# Fitting a nanobody to RKP

The surface in question is a patch of strands and loops on RKP, an E3 ubiquitin-protein ligase from Arabidopsis thaliana, where charged and polar side chains lie among hydrophobic ones. What should a nanobody bring to it?

The target sequence: KLHGDLDVSVSQREGISVVHHGVGPPIVGLEEFSICGDIRIVKPPLVLESLALFSSARANACIWKGKWMYEVALETSGIQQLGWATLACPFTDQKGVGDADDSYAFDGRRVSKWNKEAEPYGQSWVAGDVIGCCIDLNCDEIYFYRNGVSLGAAFTGIRKLGPGFGYYPAISLSQGERCELNFGAYPF

The starting nanobody: QVQLQESGGGLVQAGGSLRLSCTTSGFTFSNYAFSWFRQAPGEEREFVGAISWSGGSTDYADSVKGRFTISRDNAKNTFYLQMNSLKTEDTAVYYCAADRTYEYGSAHDYDYWGQGTQVTVSS

Co-folded model of the target and the binder:
């Protein structure tokens, strides 16, 4: 799916600049027709609540080069898997972002990073926290931030896919979890 | 050192009940989902049921739905399988498993396993 070139806003909090190397609409939103599970969506702002045991969704834009960041404001503090996934990454009732090798996630309830397997990473989160989800395909790294403070590189040497086959912002939510997504529509 | 230990197994007549317990140590209990699996001789390990880390969701294999109930007690670091209306087909070694992933129903994805407890249902 291709609609045109993507420009992603610069994050002023961390000095992150984003080079335009992606595909998607000028204003990034959620790809609602490919949601796995059952998500209640409120717009604006973009607020998601999982009504199924486990639900997953992708943004409707991706990048294959350069840097991109989005933020997730947590309304609840349970199990959520926040990160990046390819278009082909399989989502099921029981598998979401970070469960397959072509996806990467942070989960602050279990204090772990996920890429097929779990490893300890990051800090516990609480409701009200803002989680920054950053991908840097110039350095092949994925980072997360909690309330503007870096948690360090979560993943290095991430797999590149090339033009048109990039990484999408992606999240998975356990039942009853709620969050607000900011893909750059307002300042970070 | 992470440990899961099953208890409560034994011999019971068909139609009877048993309650299995899985006592845990060595990790933060409230951060894990838990599952029961069972294995009859010569068979592959079979999913029985699971409970989410919060206790808000449960899932069961079709063969046990309506007869078995899973619960957890975070204060005691223990999770339970209440087995009612037992059938001879329920005879197996029952295992508890802890999982930091949300992939319920897949044995290869669980982080930690107990040693098993035998349940034998006689006709």
């Amino acid at each position: 799916k291709l609609h045109g070139d993507l420009d992603v806003s610069v994050s002023q909090r961390e000095g992150i600049s984003v080079v335009h190397h992606g595909v998607g609409p000028p204003i990034v939103g959620l790809e609602e027709f490919s949601i796995c599970g059952d998500i209640r969506i409120v717009k604006p702002p973009l607020v998601l609540e999982s009504l199924a045991l486990f639900s997953s969704a992708r943004a409707n834009a991706c990048i294959w080069k350069g840097k991109w960041m989005y933020e997730v404001a947590l309304e609840t503090s349970g199990i959520q898997q926040l990160g990046w996934a390819t278009l082909a990454c399989p989502f099921t009732d029981q598998k979401g972002v970070g469960d397959a090798d072509d996806s990467y996630a942070f989960d602050g309830r279990r204090v772990s990073k996920w890429n097929k397997e779990a490893e300890p990473y990051g800090q516990s989160w609480v409701a009200g926290d803002v989680i920054g989800c950053c991908i840097d395909l110039n350095c092949d790294e994925i980072y997360f931030y909690r309330n503007g403070v870096s948690l360090g590189a979560a993943f290095t040497g991430i797999r590149k896919l090339g033009p048109g086959f990039g990484y999408y912002p992606a999240i998975s939510l356990s039942q009853g979890e709620r969050c607000e997504l900011n893909f750059g529509a307002y300042p970070f | 050192q992470v440990q899961l230990q099953e208890s409560g197994g034994g011999l019971v007549q068909a139609g009877g009940s048993l309650r299995l317990s899985c006592t845990t140590s060595g990790f933060t209990f409230s951060n894990y989902a838990f599952s029961w699996f069972r294995q009859a001789p010569g068979e592959e390990r079979e999913f029985v049921g699971a409970i989410s880390w919060s206790g808000g969701s449960t899932d069961y294999a079709d063969s046990v739905k309506g007869r078995f109930t899973i619960s957890r007690d975070n204060a005691k670091n223990t999770f339970y399988l209440q087995m009612n209306s037992l059938k001879t087909e329920d005879t197996a070694v029952y295992y508890c498993a802890a999982d930091r992933t949300y992939e319920y129903g897949s044995a290869h994805d669980y982080d930690y396993w107990g040693q098993g407890t035998q349940v034998t249902v006689s006709s």

Structures and outcomes here are computed, not measured, with each effect reflecting how a predicted interface is rated. Numbering runs sequentially along each chain, following no antibody scheme. Each candidate is made from, and compared with, the best design so far, called the template.

## 1. Asn31→His + Gly105→Tyr + Ser106→His

The starting nanobody has no reliable placement on RKP, so its residues have no assignable contacts. Do three ring side chains, spread over CDR1 and CDR3, change that?

The candidate fares just as poorly in silico and still cannot be placed. The template stays.

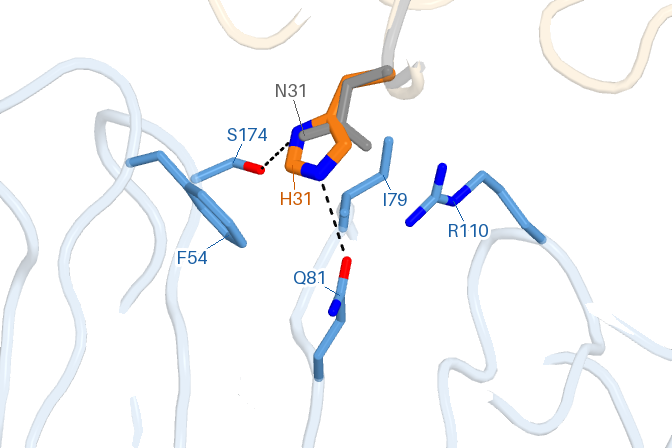
Asn31→His near target Phe54, Gln81 and Arg110, with the old binder laid onto the new pose, the old side chain gray, the new one orange and target residues blue. These views use one predicted model apiece and draw its polar contacts as dashes; the discussion ignores those that don't recur across predictions.

## 2. Ser30→Lys + Glu103→Arg

What about adding positive charge to the same two loops, at positions with no known partners?

Predicted binding is no better, and no trustworthy pose appears. Neither mutation is kept.

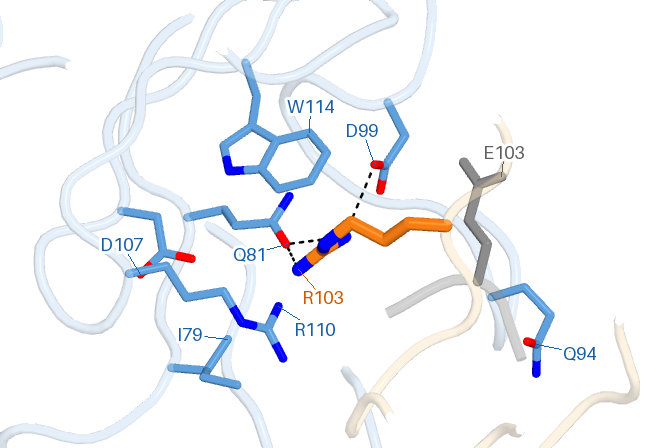
Glu103→Arg, with target residues including Asp99, Asp107 and Arg110.

## 3. Thr28→Asp + Tyr102→Leu

Suppose CDR1 receives an acid while CDR3 trades an aromatic ring for a branched hydrocarbon. Does the nanobody settle?

Again the prediction is equally poor, with no dependable contacts to interpret. We keep the starting design.

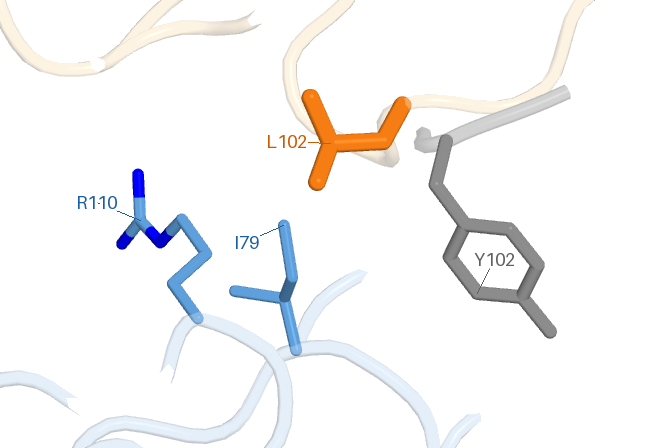
Tyr102→Leu, with target Ile79 and Arg110.

## 4. Thr28→Asp + Asn31→His

We have met both of these CDR1 mutations in other company. What do they do together?

They leave predicted binding as poor as before and the pose unresolved, so the template is unchanged.

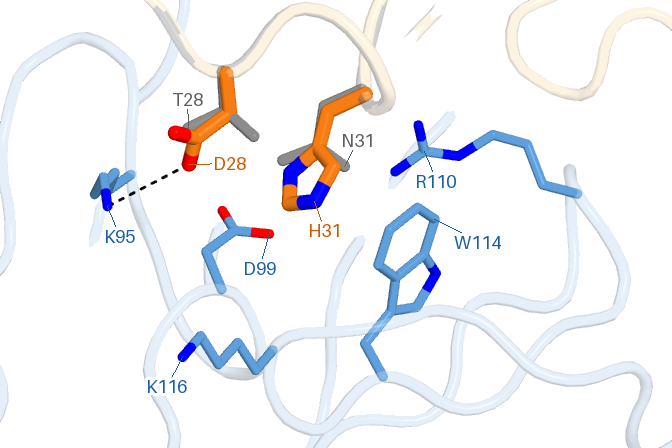
Thr28→Asp + Asn31→His, with target Lys95, Asp99, Arg110 and Trp114.

## 5. Thr28→Asp + Asn31→His + Tyr102→Glu

Take that pair again and add an acid in CDR3, still with no established contacts to lose. What would you expect?

The result is a large predicted gain, and this becomes the template. Binder Asp28 forms a salt bridge with target Lys95, although it also lies near the like charge of target Asp99. Binder His31 hydrogen-bonds to target Asp99 and Arg110 and rests against Trp114, a setting that suits a compact, polar ring.

Only Tyr102→Glu separates this from candidate 4, so it makes the difference in this background. Yet Glu102 merely grazes target Ile79, Arg109 and Arg110. Attraction to the arginines or removal of a bulky ring may help, but the contacts do not settle it.

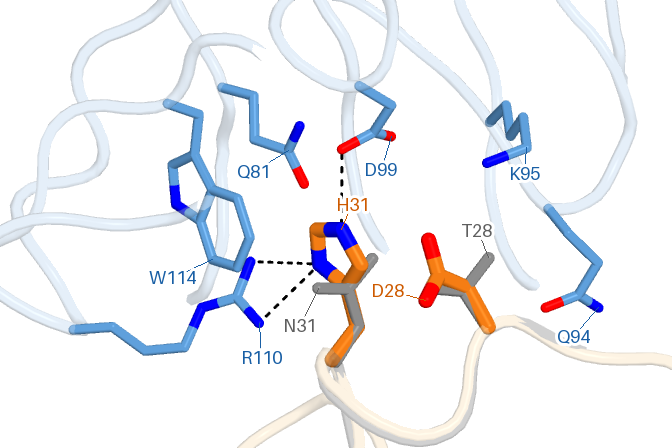
Thr28→Asp + Asn31→His, with target Gln94, Lys95, Asp99, Arg110 and Trp114.

## 6. Thr101→Gly + Glu102→Leu + Asp109→Glu

In CDR3, Thr101 and Glu102 brush target Ile79 and Arg109, with Glu102 also reaching Arg110. The binder's Asp109 has no regular partner. How much do such light contacts matter?

The combination is predicted to weaken binding and is dropped. The pose becomes uncertain, perhaps through lost charge or a looser loop, though no single mutation can be blamed.

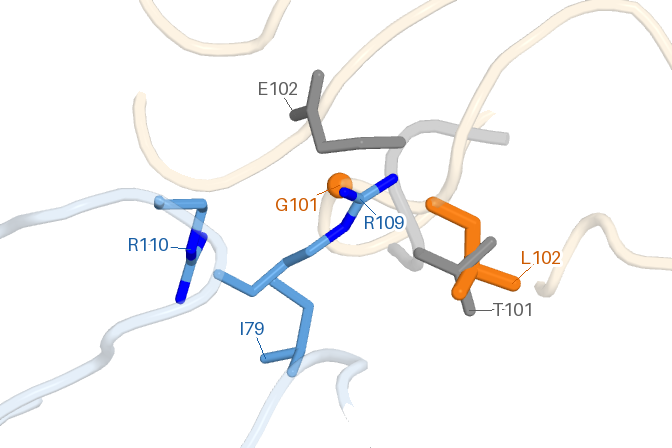
Thr101→Gly + Glu102→Leu, with target Ile79, Arg109 and Arg110.

## 7. Phe27→Ser + Thr101→Glu

Phe27 in CDR1 lies against target Gln94, while binder Thr101 skims target Ile79 and Arg109. What happens if the first shrinks and the second turns acidic?

A large predicted loss follows, with no reliable pose, and the template stands. Losing the ring's packing could be responsible, as could placing another acid beside binder Glu102.

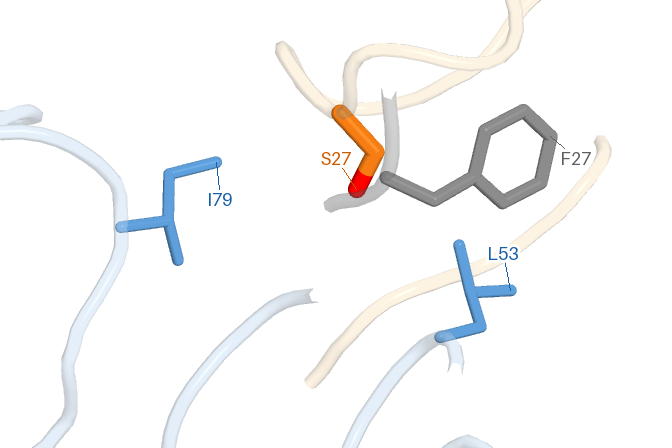
Phe27→Ser, with target Leu53 and Ile79.

## 8. Ser30→Lys + Thr101→Gly + Glu102→Leu

Ser30 in CDR1 only just reaches target Trp114, and binder positions 101 and 102 sit lightly by target Ile79 and Arg109. How does a lysine combine with two mutations from candidate 6?

This set is predicted to boost binding greatly, and all three are carried forward. Lys30 lies against target Trp114 and Glu117 and hydrogen-bonds to the backbone of Lys116, despite the nearby positive charge of target Lys95. Gly101 grazes target Ile79, and Leu102 has no lasting contact. Elsewhere, binder Arg100 gains a salt bridge to target Asp99, and binder Tyr32 replaces Phe27 against target Gln94.

Lysine's reach is a plausible explanation. However, candidate 6 also differs at position 109, so Lys30 is not isolated, and it does not rescue candidate 2.

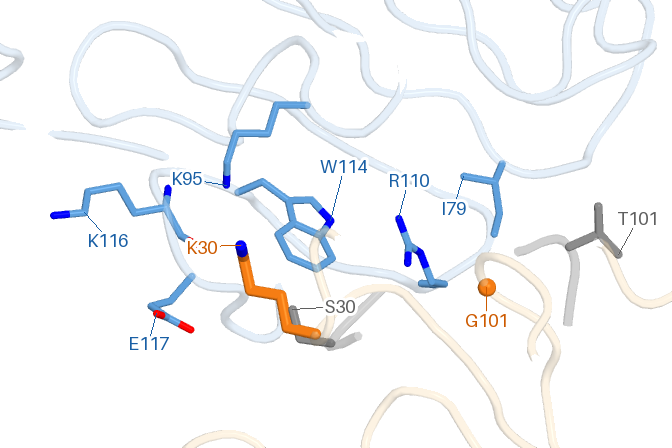
Ser30→Lys + Thr101→Gly, with target Ile79, Trp114, Lys116 and Glu117.

## 9. Arg100→Ser

Arg100 in CDR3 pairs with target Asp99, leans on Phe54, and hydrogen-bonds to Gln81 and the backbone of Gln94. It also sits near positively charged target Arg110. Is a small, neutral residue a good trade?

The mutation is predicted to diminish binding sharply, leaving no dependable pose. Serine presumably cannot span those partners, whose value seems to outweigh any repulsion. Arg100 stays.

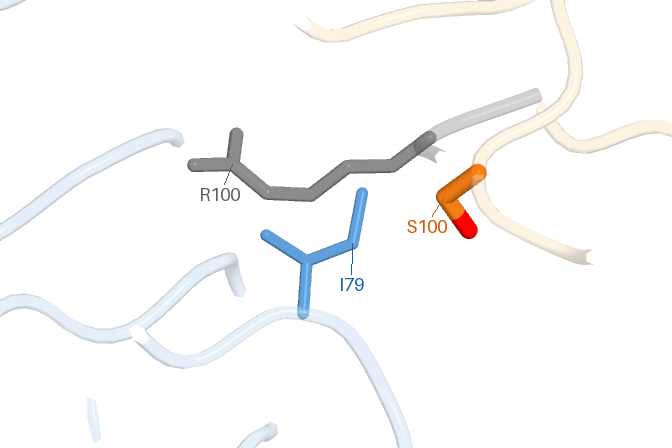
Arg100→Ser, with target Ile79.

## 10. Ser35→Gly + Gly105→Thr + Asp109→Glu

Ser35 ends CDR1, the other two residues lie in CDR3, and none consistently touches RKP. Can changing them matter?

The candidate outperforms the template in silico and replaces it. The new residues also make no steady contact, and binder Tyr112 even loses a hydrogen bond to target Gln94. Contacts do not explain the gain, which may come from loop shape.

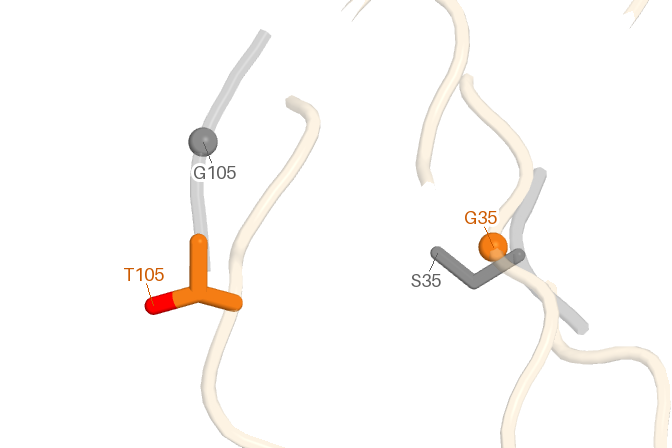
Ser35→Gly + Gly105→Thr, with no target residue close enough to draw.

## 11. Gly35→Ser

Gly35 has no stable partner on the target. What if it alone returns to serine?

The reversal brings a predicted loss, so glycine earns its place. Ser35 stays out of contact, but binder Arg100 loses its bonds to target Gln81 and Asp99, and binder Asp28 loses packing against target Lys95. A new salt bridge from binder Glu103 to target Arg109 apparently fails to compensate. Glycine may give the loops room to seat properly.

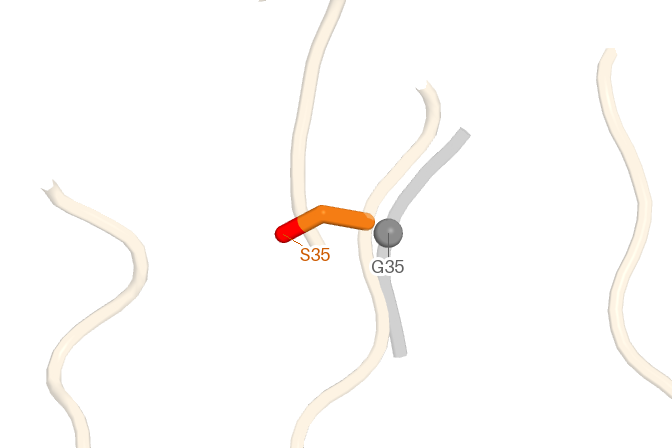
Gly35→Ser, with no target residue near enough to show.

## 12. Ser57→Glu + Glu103→Lys

Neither Ser57 in CDR2 nor Glu103 in CDR3 holds a contact with RKP in the template. What comes of adding one charge and reversing another?

Together they are predicted to strengthen binding slightly, and both join the template. Neither new residue engages the target, so contacts leave this small gain unexplained.

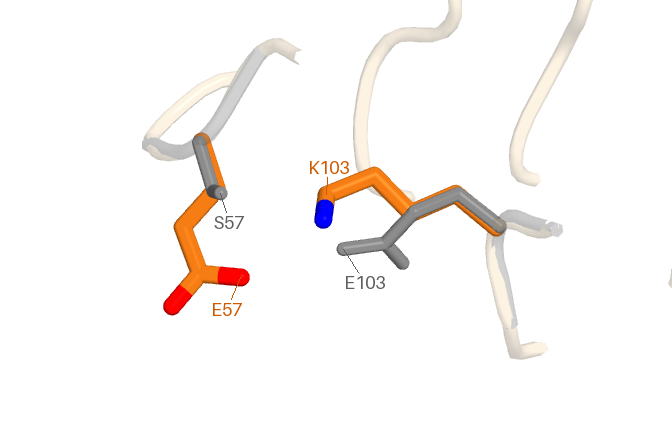
Ser57→Glu + Glu103→Lys, with no target residue within drawing range.

## 13. His31→Tyr

Binder His31 hydrogen-bonds to target Asp99 and Arg110 and nestles against Trp114. Tyrosine also offers a ring and a hydrogen-bonding group. Can it do the same job?

The predicted loss is large, the placement becomes unreliable, and histidine is retained. Tyrosine is probably too long, carrying its hydroxyl beyond the spot where histidine makes its bonds.

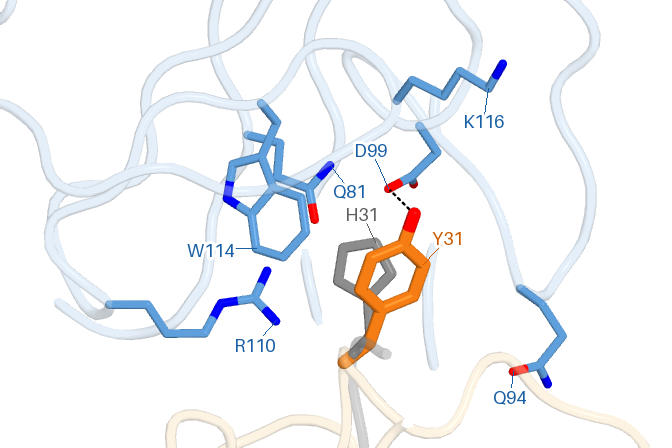
His31→Tyr, with target Asp99, Arg110 and Trp114.

## 14. Lys103→Tyr + His108→Asp

These two CDR3 residues have no persistent contact with RKP. How does a more negative loop with an extra tyrosine fare?

It slightly underperforms in silico and is set aside. Neither replacement finds a partner, so the contacts offer no reason.

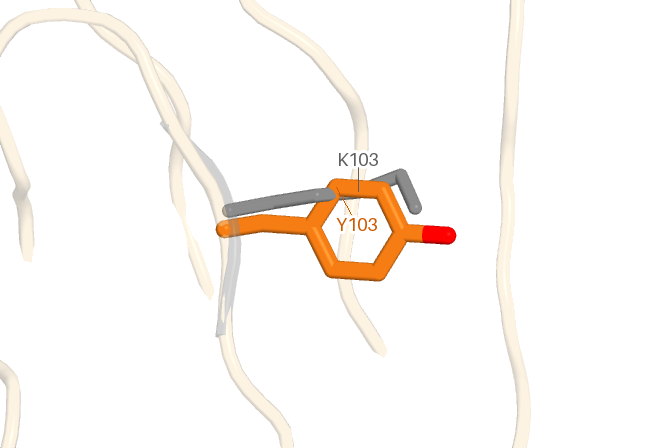
Lys103→Tyr, with no target residue close enough to appear.

## What does RKP want from a binder?

Candidate 12 is the best overall, far outperforming the start in silico, with a confidently predicted interface.

Its sequence: QVQLQESGGGLVQAGGSLRLSCTTSGFDFKHYAFGWFRQAPGEEREFVGAISWSGGETDYADSVKGRFTISRDNAKNTFYLQMNSLKTEDTAVYYCAADRGLKYTSAHEYDYWGQGTQVTVSS

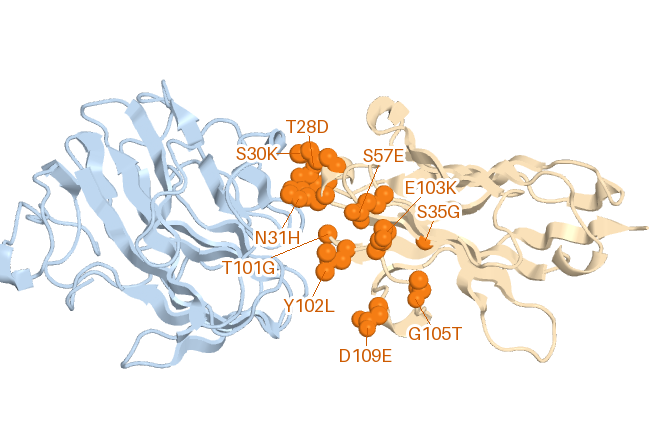
The whole final complex, with the target pale blue, the binder pale orange and side chains that differ from the start as orange spheres.

The predictions favor an interface built around binder His31 and Arg100, a compact polar ring and a long cation that both engage target Asp99. Beside them, the favored CDR1 has an acid at 28 for target Lys95, a lysine at 30 for target Trp114 and the Lys116 backbone, and a tyrosine at 32 for target Gln94, though none of these is tested alone.

Packing completes the modelled interface. Binder Trp53 meets target Arg110, Trp114 and Ala118, binder Leu102 now rests on target Ile79 and Arg109, and binder Asp111 and Tyr112 cover target Leu53. Away from direct contact, the predictions prefer glycine to serine at binder position 35.

They argue against shrinking Arg100 to serine or enlarging His31 to tyrosine, and against assuming that a residue is free to change simply because it hardly touches the target.